The target is Na(+)-translocating NADH-quinone reductase subunit C from Pseudomonas, possibly just one domain of it.

Target sequence: MTDVHGLVAGSVPAEQFDLLLEGTDIRGVKVSAALKLHLVNGLTPKEACEQTGADRSQFSLRLKSIRIVNDRVARLVKFYAIA

Starting nanobody, numbered sequentially along the chain: QVQLVESGGGSVQAGGSLRLSCAASGNISSFRLIGWFRQAPGKEREGVAALYIEVGFPYYADSVKGRFTVSLDNAKNTVYLQMNSLKPEDTALYYCAASKNKGGSRGLKEESYDYWGQGTQVTVSA

Here is the predicted structure of the unmutated complex.
């Protein structure tokens, strides 16, 4: 599921990804790398999991976790939108 | 214009080590993907190692996994390929390659790369 507020594969800056990951309980090295390759570099889920050795079902589950954190952050923006 | 220049090739006995360098004329951190390829005489060029710059994740061909290590030195604007436990079958012309493309690149596939070096020869004797 793609969030309107911007987790389009390949378009996510690495720093944004790292901050979102910190908001989750994801700790697996392989799945974290696969998620980053997908969101930052635009690899498909299949390519990302193949290159990292991450499990496809865990990838899907953890991608959802990242998207939930992102949605919460997007909804919070109005409270921090000051120069 | 971006230029990639490989160095560090040479002759070594089997079991030995070499470190290849790939220096970029532009900012190497502006690339998304850096790769090493090799071509043995009479063979097609094959991907050996890749580094996804923003992720910092290396990826290797099965034939070199555990023996070769790719790394990046941002301060020196250089990517390295450390080659350990070299075998005669590692003998080849080694190329550095780079890509600025965002999308679904496969790091060991030639078509993922836009910029190429001239190659440096590695010869491993029995």

All structures here are computed rather than measured, so read every effect on binding as a prediction.

## Round 1: R32N and F57Y

Problem: How does the starting nanobody respond to R32N in CDR1 together with F57Y in CDR2?

Solution: The variant ranks lower, so the starting sequence remains the working design. The mutations remove a positive charge and add a hydroxyl to a ring, but neither sequence settles convincingly on the target, leaving no contacts to explain the drop.

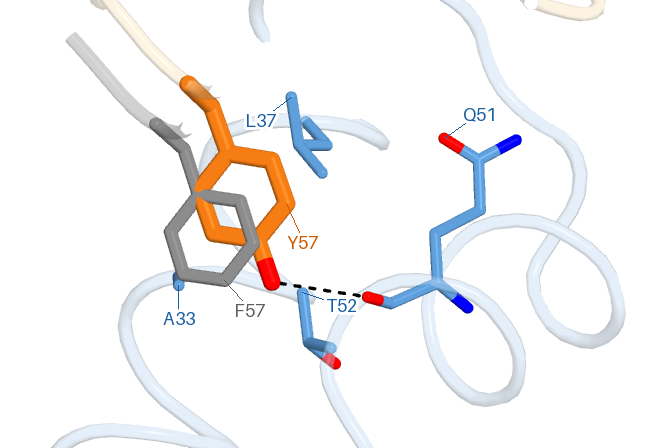
F57Y with target A33, L37, Q51 and T52, showing the old side chain in gray, the new one in orange and target residues in blue. Each close-up shows one of several predicted models, with close polar atoms joined by dashes; the text follows the consensus of the predictions, so the two can differ.

## Round 2: R32N and V55S

Problem: What if R32N is paired with V55S in CDR2?

Solution: This pair is predicted to bind far better and becomes the working design. A well-defined binding arrangement now appears. Binder N32 lies against target N41, hydrogen bonding with its side chain and backbone, while binder S55 also hydrogen bonds to N41 and rests against target K36.

An asparagine amide both donates and accepts hydrogen bonds, so compact polar partners plausibly suit target N41. Neither mutation is tested alone, and they share the credit.

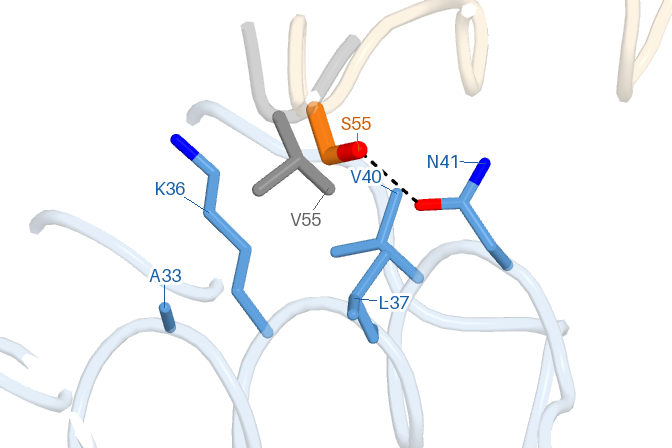
V55S with target A33, K36, L37, V40 and N41.

## Round 3: F57H and K102F

Problem: What follows from F57H in CDR2 plus K102F in CDR3?

Solution: The variant scores far below the working design and has no reliable placement. Binder F57 had covered target A33, L37, Q51 and T52, a helical patch that the smaller, more polar histidine may suit less. Binder K102 had lain along target G10 and N41 and hydrogen bonded to the backbone of G10 and V40, which a phenylalanine side chain cannot do. Either loss could be responsible.

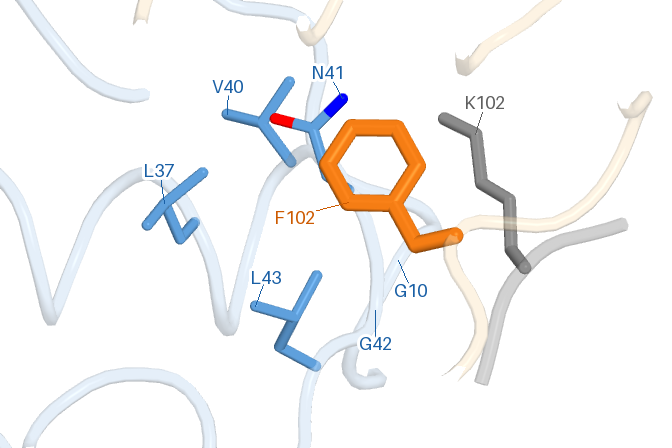
K102F laid onto the earlier design's pose, with target G10, L37, V40, N41, G42 and L43.

## Round 4: N32S

Problem: What does serine, another small polar residue, do at binder position 32?

Solution: N32S is predicted to destabilize the complex severely, and no dependable pose remains. Serine's short hydroxyl probably cannot reproduce the bonds that the asparagine makes with the side chain and backbone of target N41.

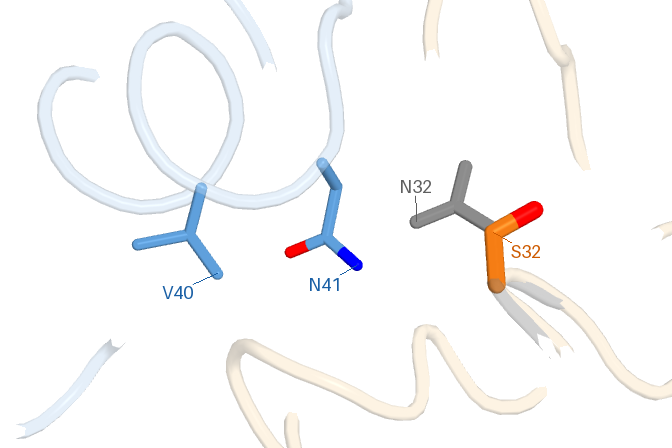
N32S laid onto the earlier design's pose, with target V40 and N41.

## Round 5: S55T

Problem: How does an extra methyl group, through S55T, affect the binder?

Solution: It ranks lower, so serine stays. Binder T55 keeps the hydrogen bond to target N41 and the contact with K36, and adds packing against V40 and N41. The contacts do not explain the decline, though a branched side chain may fit this spot less comfortably.

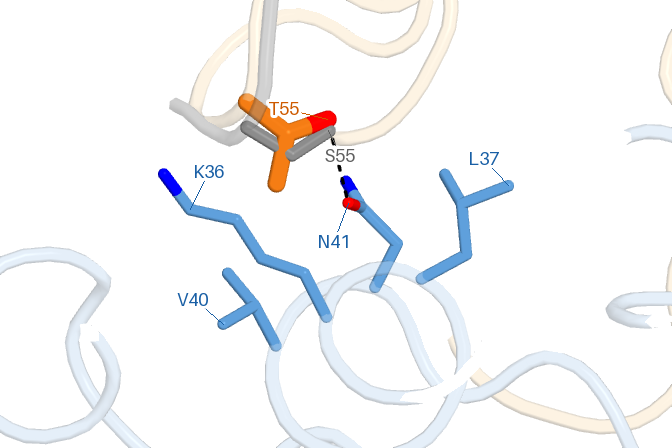
S55T with target K36, L37, V40 and N41.

## Round 6: S55N and Y59S

Problem: What is the effect of S55N and Y59S, both in CDR2?

Solution: The pair is predicted to be very harmful, leaving the binder's placement uncertain. Asparagine may be too large where binder S55 bonded to target N41, and serine lacks the ring that binder Y59 rested on target Q51. The two effects cannot be separated.

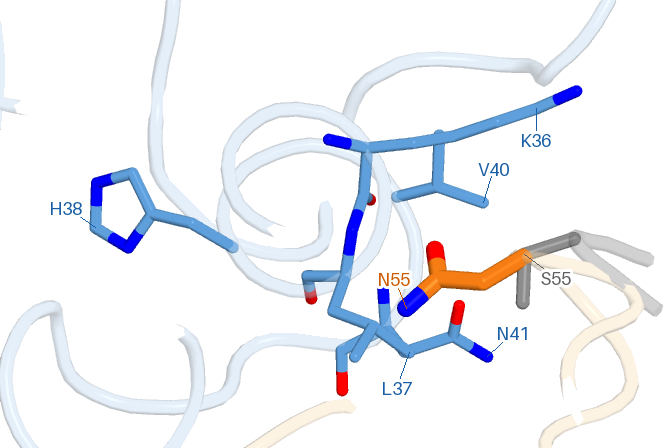
S55N laid onto the earlier design's pose, with target K36, L37, H38, V40 and N41.

## Round 7: F57N, K102F and G103K

Problem: How does F57N fare alongside the CDR3 mutations K102F and G103K?

Solution: The combination ranks far lower, with no trustworthy pose. It removes the ring covering target A33 and L37 and the amine that reaches the backbone of target G10 and V40. It also puts a long side chain on binder G103, whose backbone had hydrogen bonded to that of target G42. Any of these could matter.

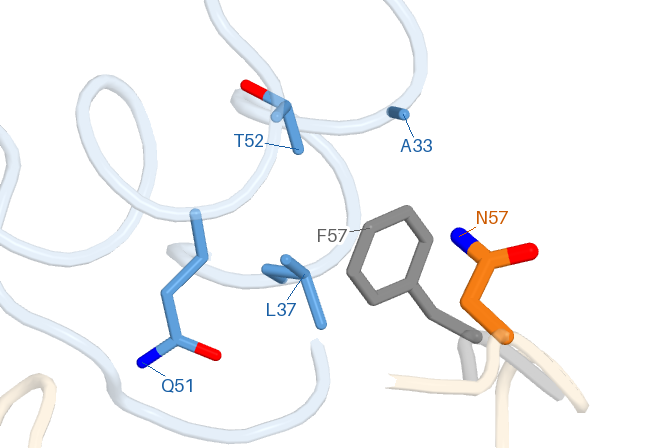
F57N laid onto the earlier design's pose, with target A33, L37, Q51 and T52.

## Round 8: N32D and K102R

Problem: What happens when two binder residues are swapped for close relatives, N32D and K102R?

Solution: Predicted binding is far worse, and the pose becomes unreliable. Aspartate resembles asparagine in shape, but its side chain cannot donate a hydrogen bond to target N41. Arginine keeps the charge, but its broad tip may not fit by the backbone of target G10 and V40. Blame cannot be assigned to either alone.

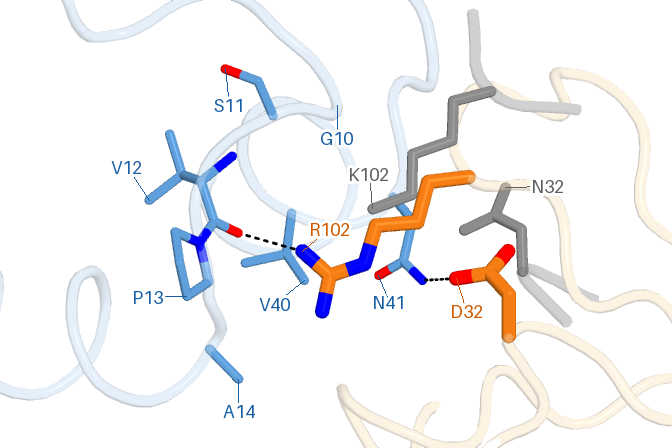
K102R and N32D with target G10, S11, V12, P13, A14, V40 and N41.

## Round 9: K102Q

Problem: How does the binder fare with K102Q alone?

Solution: It scores far below the working design and loses its defined pose. Glutamine can donate hydrogen bonds, but it is shorter and uncharged. Lysine's reach and compact charged tip appear to suit the backbone carbonyls of target G10 and V40, a reading that also fits the phenylalanine and arginine variants.

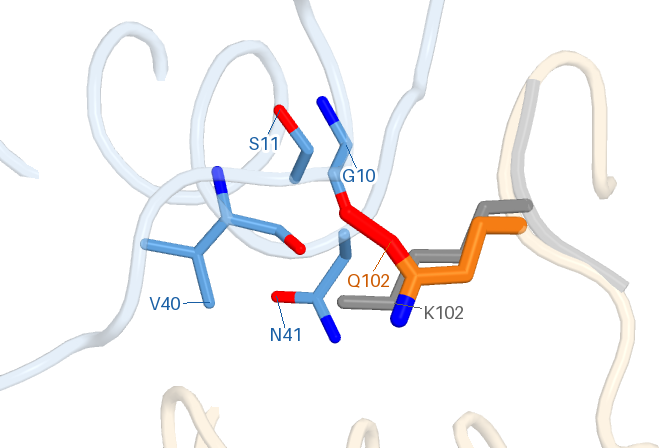
K102Q with target G10, S11, V40 and N41.

## Round 10: N32Q

Problem: What does lengthening binder residue 32 by one carbon, through N32Q, do?

Solution: N32Q ranks far lower and yields no convincing complex. The amide survives but probably overshoots its place against target N41. Together with the serine and aspartate variants, this suggests that both length and chemistry matter here.

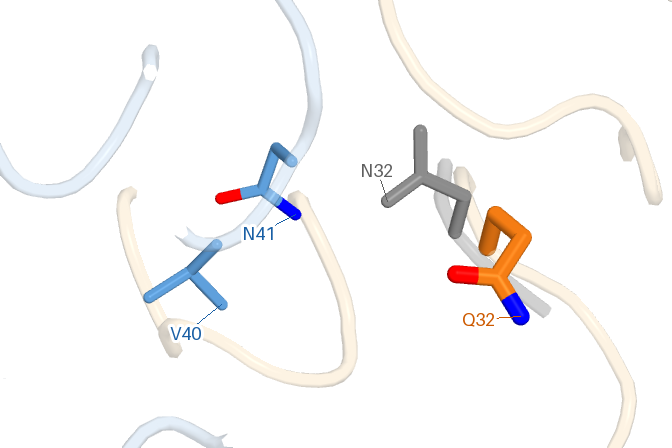
N32Q with target V40 and N41.

## Round 11: G107P

Problem: What comes of replacing a CDR3 glycine with proline, G107P?

Solution: The mutation is predicted to stabilize the complex and joins the working design. Binder G107 only grazed target Q51, whereas proline sits against it. Elsewhere, the backbone of binder G104 gains a hydrogen bond to target E47, and binder Y52 stops packing against Q51. Proline restricts backbone motion, so it may help by holding the loop in a useful shape.

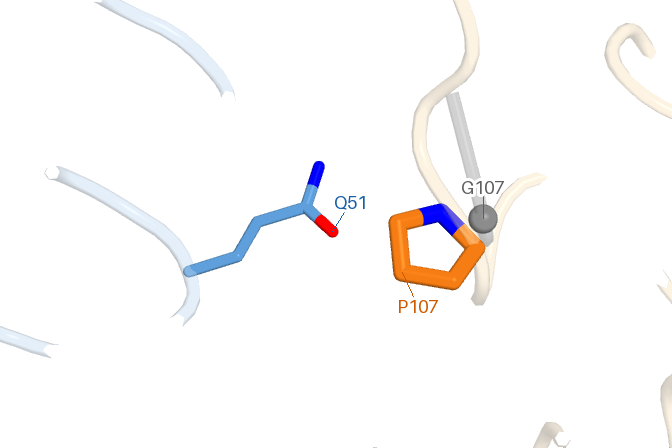
G107P with target Q51.

## Round 12: E54G, F57Y and G104V

Problem: How do E54G and F57Y in CDR2 work out with G104V in CDR3?

Solution: The trio scores above the working design, and all three mutations carry forward. Binder Y57 still covers target A33, L37 and T52, and now hydrogen bonds to the backbone of Q51. Binder E54 had packed against target P13, A14 and V40 and bonded to the A14 backbone, while glycine merely brushes A14, K36 and V40.

Binder V104 lacks the glycine's bond to target E47 and only skims L43 and Q51, but binder S105 now packs and hydrogen bonds with E47. Binder P107 loses its packing on Q51. The new bonds may outweigh these losses, though no single mutation can be credited. F57Y also appeared in the lower-ranking pair of round 1, so its value may depend on context.

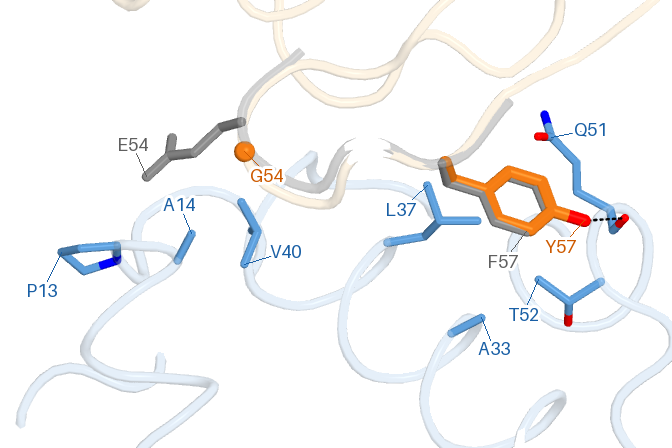
F57Y and E54G with target P13, A14, A33, L37, V40, Q51 and T52.

## Round 13: S99T

Problem: What does S99T, near the start of CDR3, change?

Solution: It ranks about level with the working design and is not kept. Neither side chain has a lasting contact with the target. Binder N32 loses its hydrogen bond to the backbone of target N41, with no evident cost.

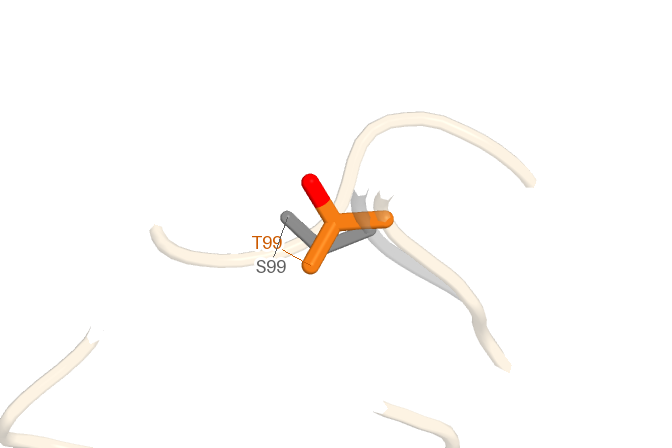
S99T, with no target residue close enough to draw.

## Round 14: I34V

Problem: What is the effect of trimming a CDR1 side chain with I34V?

Solution: I34V is predicted to be harmless but no help, so isoleucine stays. Neither residue engages the target steadily, and valine preserves the branched, hydrophobic character.

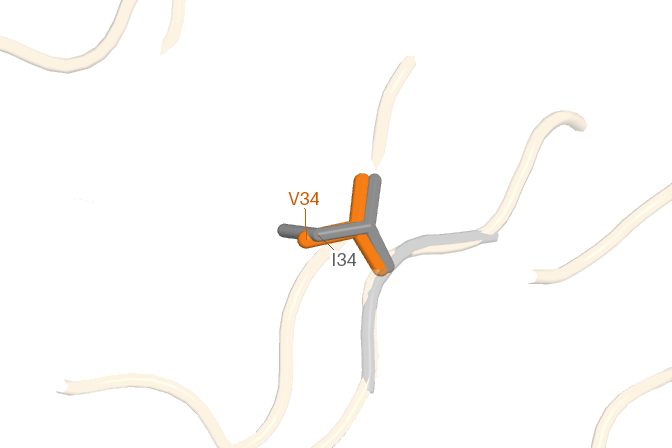
I34V, with no target residue near enough to show.

## Round 15: N101R

Problem: How does a new positive charge in CDR3, from N101R, play out?

Solution: Predicted binding is essentially unchanged, and the working design stands. Although it neighbors the sensitive binder K102, position 101 finds no consistent target partner as either residue.

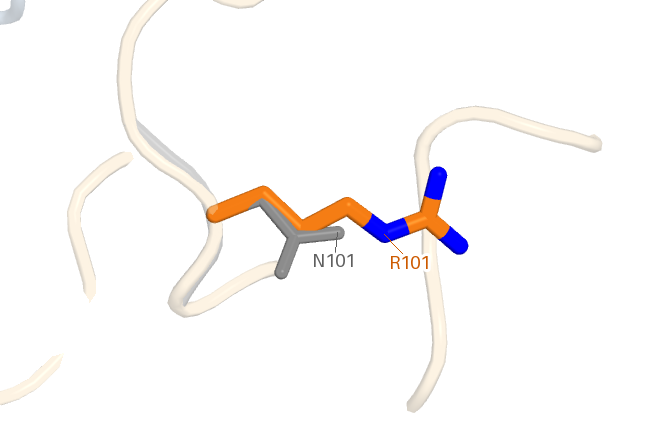
N101R, with no target residue within drawing range.

## Round 16: F31I and G56D

Problem: What results from F31I in CDR1 with G56D in CDR2?

Solution: The pair scores about the same and is not adopted. Neither position holds a stable contact with the target before or after, which probably explains why losing a ring and adding a charge matter so little.

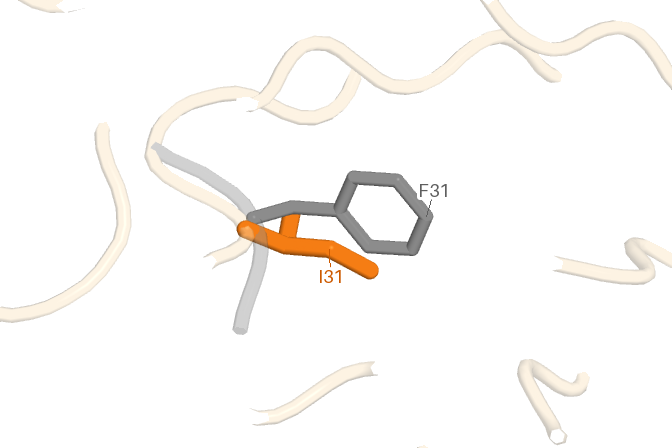
F31I, with no target residue close enough to include.

## Round 17: Y52I

Problem: What happens when Y52I makes an aromatic CDR2 residue aliphatic?

Solution: The variant is predicted to bind far worse, with no settled pose. Binder Y52 had spanned target L37, N41, L43 and Q51 and hydrogen bonded to Q51. Isoleucine is hydrophobic too, but it lacks the broad ring and the hydroxyl, and probably cannot bridge that surface.

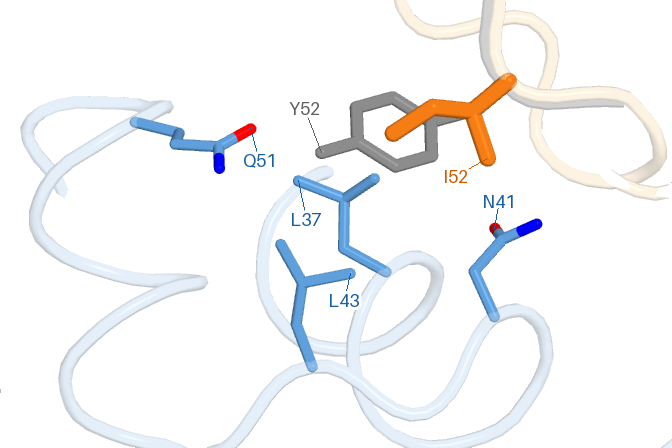
Y52I with target L37, N41, L43 and Q51.

## What this target wants

The best design is the one from round 12, carrying R32N, E54G, V55S, F57Y, G104V and G107P. It ranks far above the start and has a confidently modeled interface.

Final sequence: QVQLVESGGGSVQAGGSLRLSCAASGNISSFNLIGWFRQAPGKEREGVAALYIGSGYPYYADSVKGRFTVSLDNAKNTVYLQMNSLKPEDTALYYCAASKNKGVSRPLKEESYDYWGQGTQVTVSA

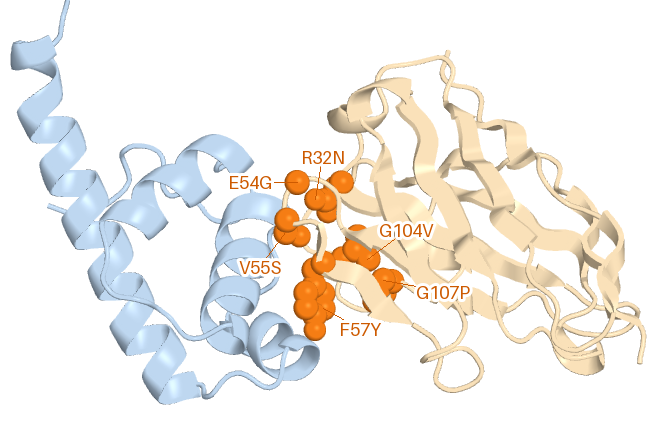
The whole final complex, with the target in pale blue, the binder in pale orange and side chains that differ from the start as orange spheres.

The predictions favor precisely sized polar partners around target N41: asparagine at binder position 32 and serine at 55, supported by backbone hydrogen bonds from binder I53 and G103. They favor lysine at 102 to reach the backbone of target G10 and V40.

Against the neighboring helical surface, they favor aromatic rings, with binder Y52 across target L37, L43 and Q51, Y57 over A33, L37 and T52, and Y59 on Q51. Only position 52 is tested alone among these. In CDR3, proline at 107 is predicted to help, and binder S105 bonds to target E47 and Q51.

The predictions argue against even modest swaps at binder positions 32, 55 and 102, and against giving up the tyrosine at 52. The mutations tried at 31, 34, 56, 99 and 101, which make no steady contact with the target, offer little either way.